# A nanobody against a bacterial TfoX/Sxy family protein

The chemical problem at this site is its mixed character. On a largely helical face of a bacterial TfoX/Sxy family protein, arginine, lysine and acidic side chains sit among alanines and other nonpolar residues. A binder has to strike some balance between pairing the charges and covering the hydrocarbon.

Target sequence: MDTAERYATVVKALRRSRGVTTDAKGGFGTGALKTNDRIFAMLASGDRFVVKLPRSRVDALVDAGEGERYDPRHDGRLMKEWLVVGSRDGARWLALAKEALQFVRG

Starting nanobody: QVQLQESGGGLVQAGGSLRLSCAVSGITVSTSIMYWYRQAPGKQRELVAIIDPDGFIYYADSAKGRFTISRDNTKNTVYLQMDNLKPEDTAVYYCNAFNGKSEYWGQGTQVTVSS

Numbering runs sequentially along each chain, without an antibody scheme. All structures and outcomes here are computed predictions, plausible but unverified by experiment.

At the start, the nanobody's CDR1 meets target E99 and Q102, CDR2 covers the target stretch from D89 to K98, and CDR3 reaches the region of target R57. Each trial changes the working design, the best nanobody so far, and is compared with it.

## Trial 1: S102G

Binder S102, in CDR3, has no steady contact with the target. In the S102G variant, the predicted bond with the target is stronger than in the starting design, and the change is kept.

Glycine makes no steady contact either, but its surroundings adjust. Binder Y37 switches its hydrogen bond from target E66 to R57, I33 reaches target Q102, and N99 loses its backbone bond to that glutamine. The benefit is presumably indirect, perhaps from greater backbone freedom.

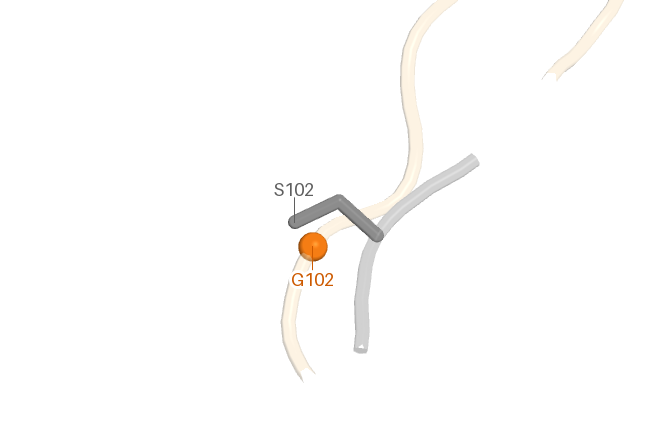
S102G, with the old side chain in gray and the new residue in orange; target residues, blue in these close-ups, are too distant to be drawn here. Dashes in these pictures mark polar contacts in a single prediction; the text follows the consensus of the predictions, so the two can differ.

## Trial 2: D52E and E103L

Binder D52, in CDR2, forms a salt bridge with target K98. Binder E103, in CDR3, lies against target R57 and hydrogen-bonds to its backbone. The double variant is predicted to perform far worse than the working design.

No reliable binding geometry emerges. The longer acid may misplace the salt bridge, and leucine cannot make the hydrogen bond, but their effects cannot be separated.

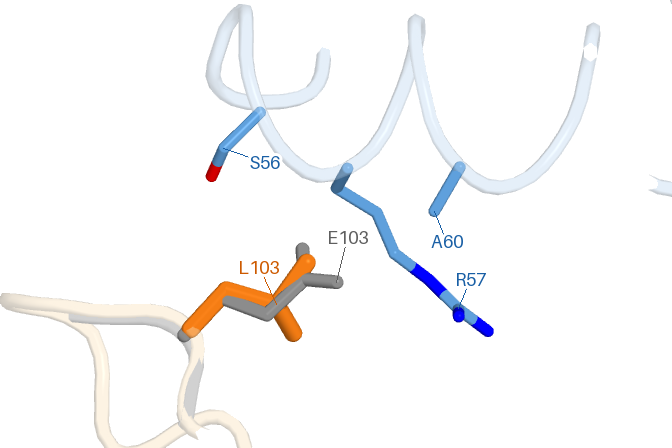
E103L laid onto the earlier design's pose, beside target S56, R57 and A60.

## Trial 3: Y58D

Binder Y58, in CDR2, rests against target A91 and R92. Y58D is predicted to be a much weaker binder than the working design.

The complex has no dependable pose. Aspartate might seem a natural partner for R92, but it probably cannot replace the ring's broad surface, and it brings negative charge near target D89.

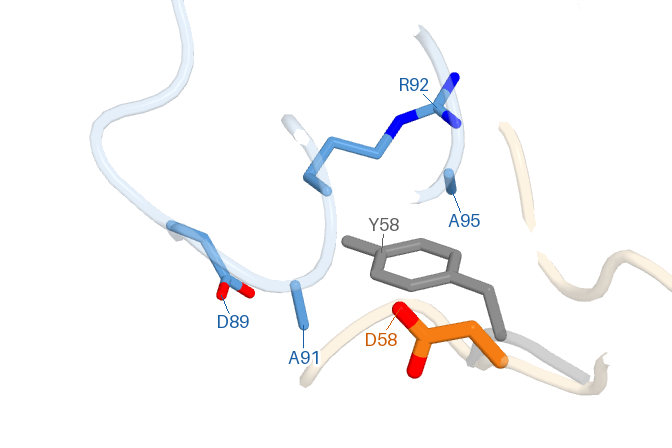
Y58D laid onto the earlier design's pose, near target D89, A91, R92 and A95.

## Trial 4: F56Q

Binder F56, also in CDR2, covers target A95 and K98. For F56Q, the predicted binding outlook is negative.

The nanobody shifts, with Q56 now meeting target R16 and hydrogen-bonding to S17, while binder Y35 and Y37 take up different partners. The phenyl ring probably helps hold CDR2 in register on the helix.

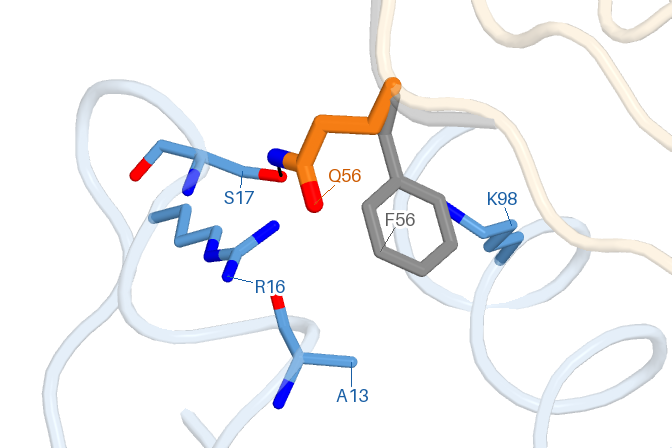
F56Q with the old binder laid onto the new pose, showing target A13, R16, S17 and K98.

## Trial 5: D52L

This change replaces the binder aspartate that pairs with target K98. With D52L, the complex is expected to be less stable.

Leucine still touches the lysine, but that contact apparently does not repay the lost salt bridge.

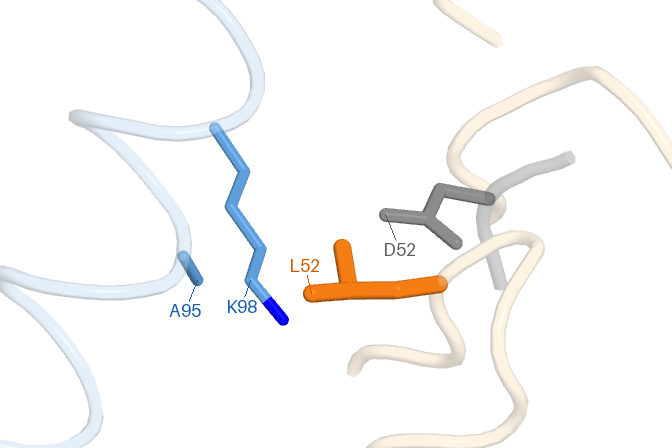
D52L beside target A95 and K98.

## Trial 6: D52Y

Here tyrosine replaces the same partner of target K98. In the D52Y variant, the predicted bond with the target is far weaker than in the working design.

The nanobody finds no convincing placement. The salt bridge is necessarily gone, and the hydroxyl-tipped ring may fit poorly here, though no contacts are available to show it.

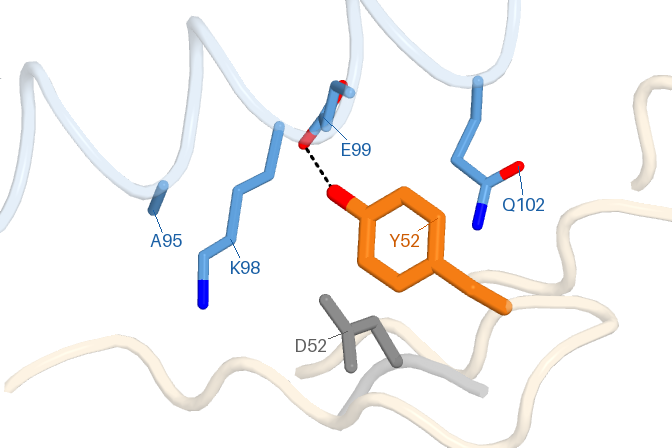
D52Y among target A95, K98, E99 and Q102.

## Trial 7: Y35W

Binder Y35, assigned here to CDR1, lies against target R57 and E99 and hydrogen-bonds to the glutamate. Y35W is predicted to perform far worse than the working design.

Its pose is uncertain. An indole is bulkier and places its donor differently, so it probably cannot reproduce the tyrosine's fit.

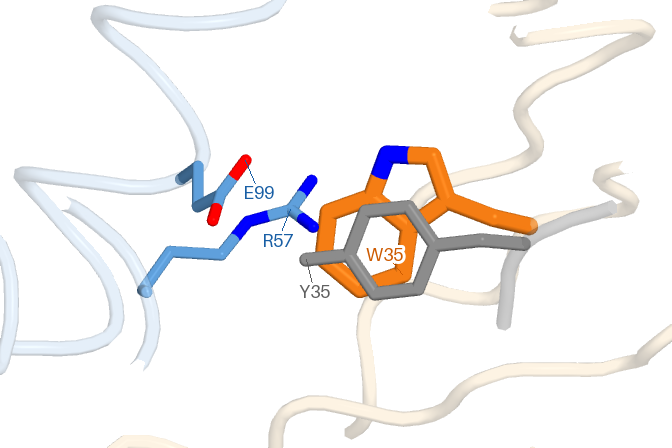
Y35W with target R57 and E99.

## Trial 8: Y35N

Asparagine now replaces the tyrosine that touches target R57 and bonds to E99. Y35N is expected to be a much weaker binder.

Again no trustworthy complex forms. Asparagine can donate a hydrogen bond, but likely lacks the tyrosine's reach and surface.

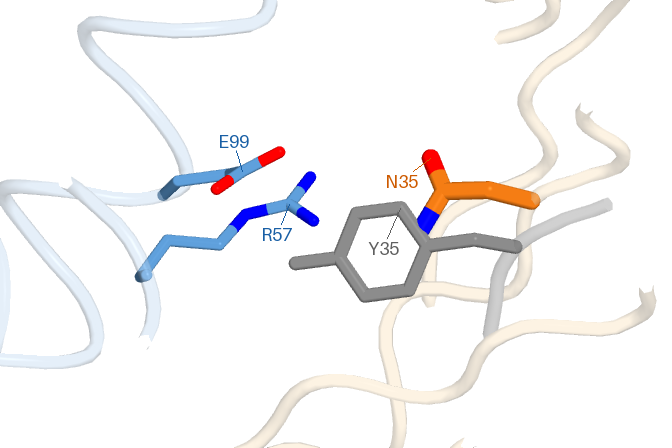
Y35N with target R57 and E99.

## Trial 9: D52S

Serine takes the place of the binder aspartate bridging to target K98. The predicted binding outlook for D52S is negative.

S52 only grazes the lysine, and binder Y37 loses its hydrogen bond to target R57. Serine seems to give up the charge pair with little surface to offer in return.

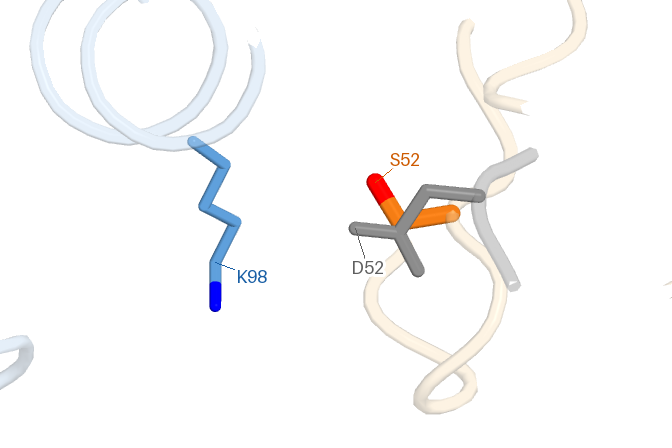
D52S beside target K98.

## Trial 10: T31V and E103F

Binder T31, in CDR1, hydrogen-bonds through its backbone to target Q102, while E103 lies along target R57 and bonds to its backbone. With both changes, the complex is expected to be far more stable, and this becomes the working design.

V31 preserves the backbone bond, and the new binder F103 lies against R57. Binder F98 gains contact with Q102 as I33 loses it. An aromatic face suits arginine's flat, charged head and hydrocarbon stem, but this trial cannot divide the credit between the changes.

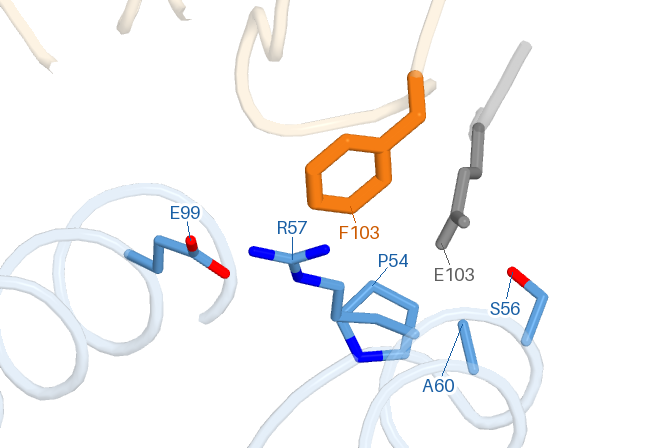
E103F among target P54, S56, R57, A60 and E99.

## Trial 11: Y58K

Binder Y58 still rests against target A91 and R92. In the Y58K variant, the predicted bond with the target is much weaker than in the working design.

No pose can be trusted. Lysine may be repelled by R92, but since aspartate also fares badly, loss of the ring is the simpler explanation.

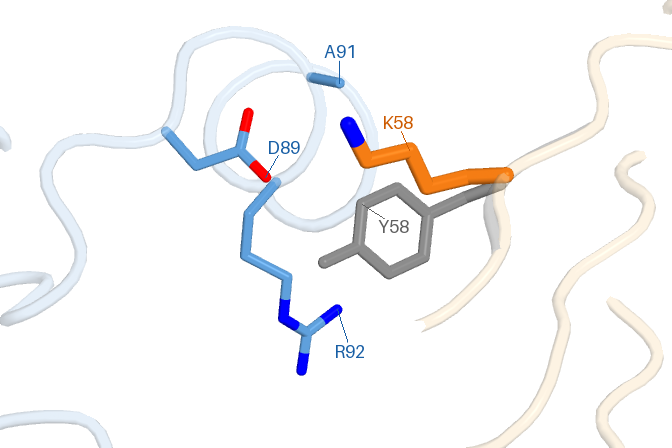
Y58K laid onto the earlier design's pose, near target D89, A91 and R92.

## Trial 12: D52F

Binder D52 now lies against target K98 as well as forming the salt bridge. D52F is predicted to perform better than the working design and is carried forward.

F52 covers target A95 and K98. Binder Y58 also reaches A95, I33 regains target Q102, and binder F103 extends to target P54. This wider nonpolar contact probably outweighs the lost charge pair. The contrast with D52Y could reflect tyrosine's hydroxyl or the intervening changes at positions 31 and 103.

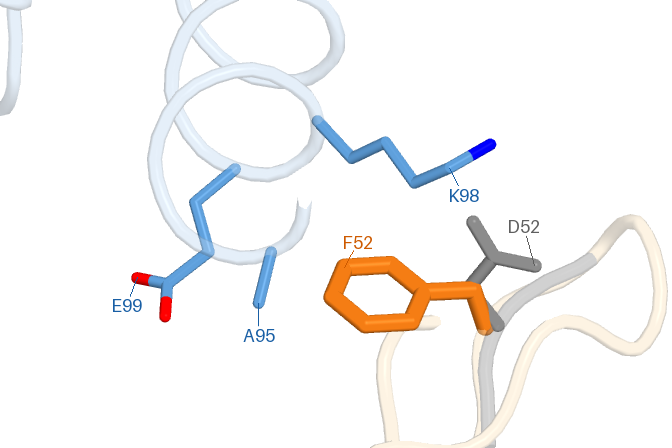
D52F beside target A95, K98 and E99.

## Trial 13: F103E

Binder F103 lies against target P54 and R57, and this change restores the original glutamate. F103E is expected to be a much weaker binder than the working design.

E103 hydrogen-bonds to target S56 but gives up the ring's contacts. With V31 still present, this isolates position 103 and suggests that covering the proline and arginine matters more than offering an opposite charge.

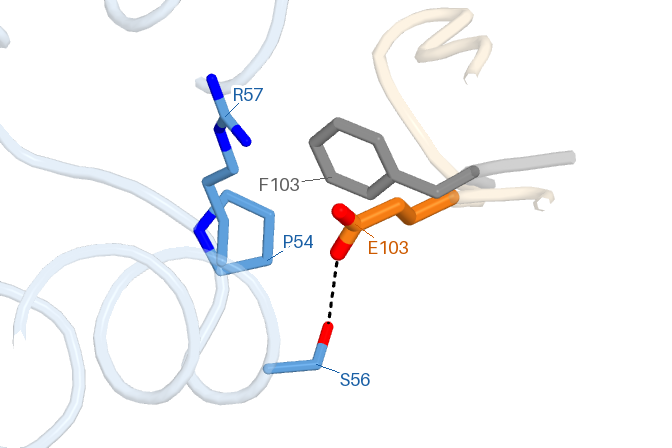
F103E near target P54, S56 and R57.

## Trial 14: I33T

Binder I33, in CDR1, nestles against target E99 and Q102. The predicted binding outlook for I33T is strongly negative.

Threonine makes a hydrogen bond to Q102 but loses the close packing. Although both target residues are polar, their methylene groups seem to prefer a larger nonpolar neighbour.

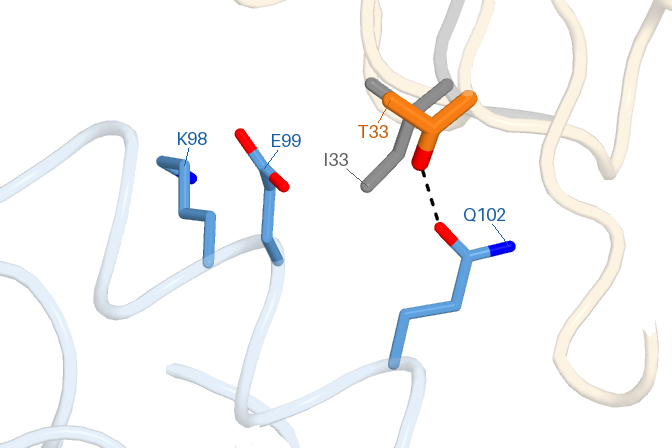
I33T near target K98, E99 and Q102.

## Trial 15: I50N and F103Q

Binder I50, in CDR2, only brushes target R92, A95 and E99, while binder F103 covers target P54 and R57. With both changes, the complex is expected to be far less stable.

N50 remains marginal. Q103 touches R57 and hydrogen-bonds to it and to the backbone of target S56, but leaves P54. Binder F98 loses contact with the target's Q102 and F103. Losing the ring at binder position 103 would fit the F103E result, though I50N may contribute too.

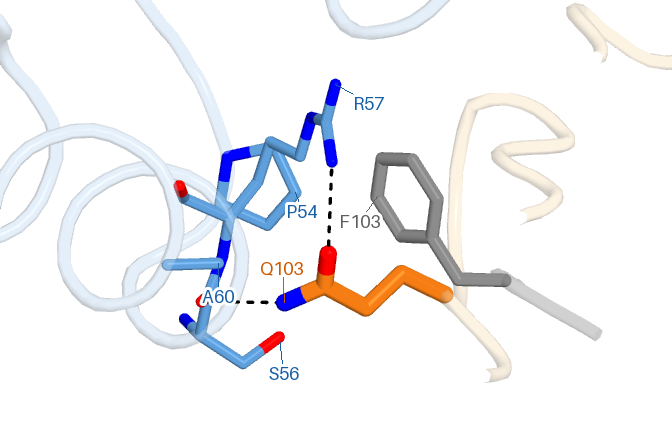
F103Q among target P54, S56, R57 and A60.

## Trial 16: N99A

Binder N99, in CDR3, makes only glancing contact with target Q102. In the N99A variant, the predicted bond with the target is weaker than in the working design.

Alanine is equally peripheral, but Q102 changes its backbone partner from binder V31 to F98. The asparagine may help set the loop's position, although the contacts do not clearly explain the loss.

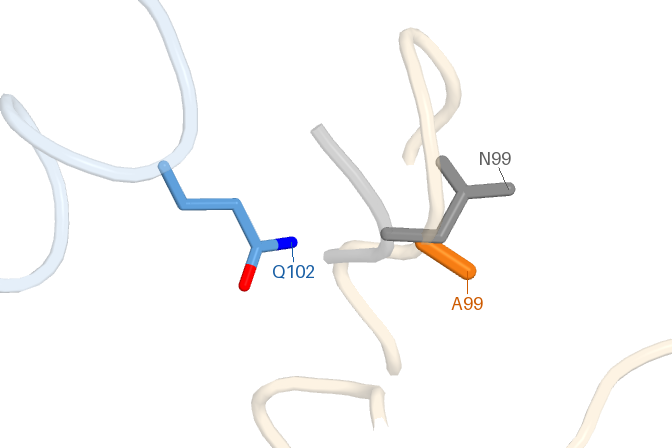
N99A beside target Q102.

## Trial 17: G100N

Binder G100, in CDR3, just skims the target's Q102 and F103. G100N is predicted to perform worse than the working design.

Asparagine adds contact with target G106, which does not account for the decline. The loop may favor a backbone shape that glycine adopts more easily.

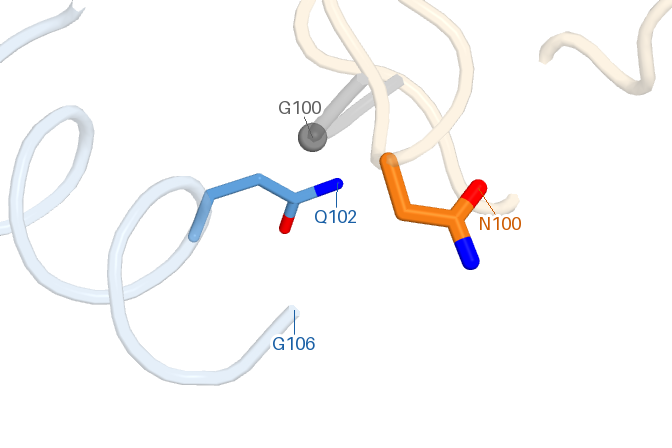
G100N near target Q102 and G106.

## Trial 18: F52L

Binder F52 spans target A95 and K98. F52L is expected to be a much weaker binder than the working design.

Leucine keeps K98 but loses A95, and binder F98 comes away from target Q102. As with D52L, nonpolar character alone seems insufficient; the phenyl ring's reach and flat shape probably matter.

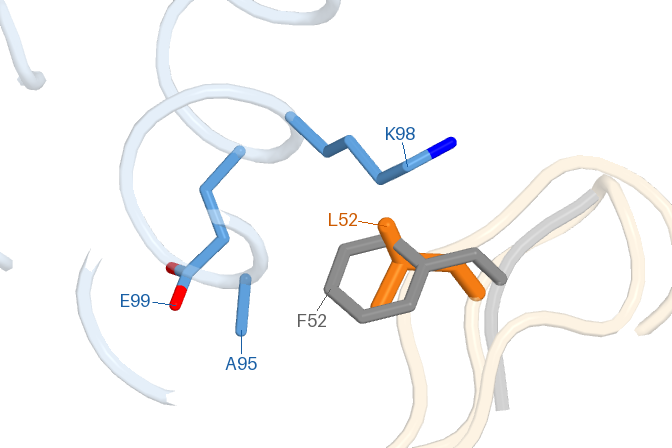
F52L beside target A95, K98 and E99.

## Trial 19: Y35F

Binder Y35 lies against target E99 and hydrogen-bonds to it. For Y35F, the predicted binding outlook is strongly negative.

The ring stays against E99, but the hydrogen bond disappears. Since only the hydroxyl is removed, that bond is likely important. Together with Y35W and Y35N, this points to a need for a precisely placed donor.

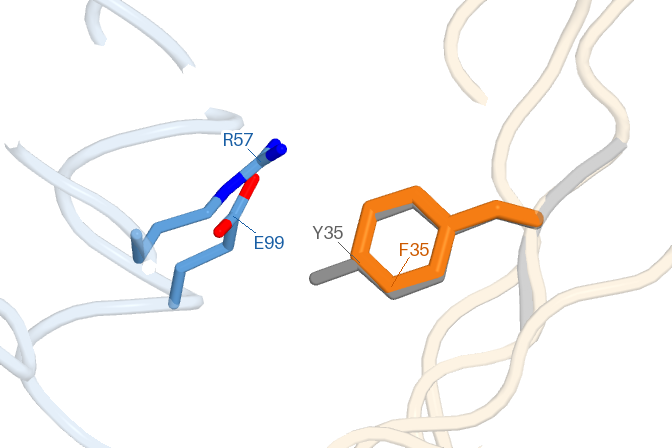
Y35F with target R57 and E99.

## The final design

The best design is the one from trial 12, carrying T31V, D52F, S102G and E103F. Its interface is modelled with confidence, and it is predicted to bind far better than the starting nanobody.

Final sequence: QVQLQESGGGLVQAGGSLRLSCAVSGITVSVSIMYWYRQAPGKQRELVAIIFPDGFIYYADSAKGRFTISRDNTKNTVYLQMDNLKPEDTAVYYCNAFNGKGFYWGQGTQVTVSS

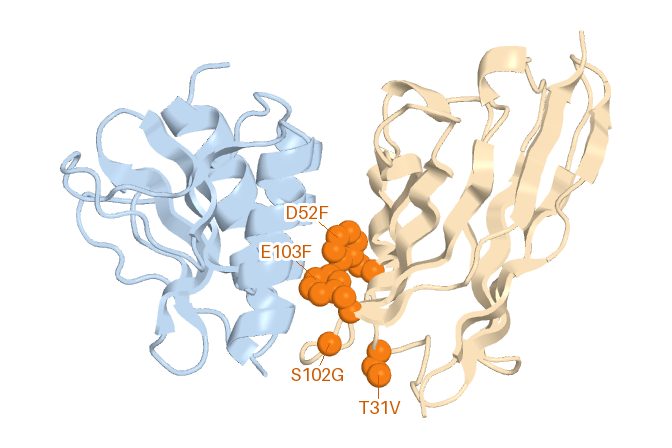
The final complex, with the target in pale blue, the binder in pale orange and the side chains that differ from the start as orange spheres.

## What this target wants

The predictions favor broad nonpolar contact, even against charged residues. Binder F52, F56 and Y58 form an aromatic patch over target A91, R92, L94, A95 and K98. Binder F103 covers target P54 and R57, while I33 supplies hydrocarbon against target E99 and Q102.

They also favor specific polar contacts, most clearly the hydroxyl of binder Y35 bonding to target E99. The final model retains the salt bridge from binder D54 to target K98, the hydrogen bond from Y37 to target R57, and the contacts of binder F98, though no trial changes these residues. In CDR3, N99, G100 and G102 are preferred despite little direct contact, possibly for the loop's shape.

The changes to avoid, on these predictions, are charged or polar replacements for the rings at binder positions 56, 58 and 103, threonine at 33, leucine at 52, and departures from tyrosine at 35. A new hydrogen bond here seldom appears to repay the loss of a well-fitted surface.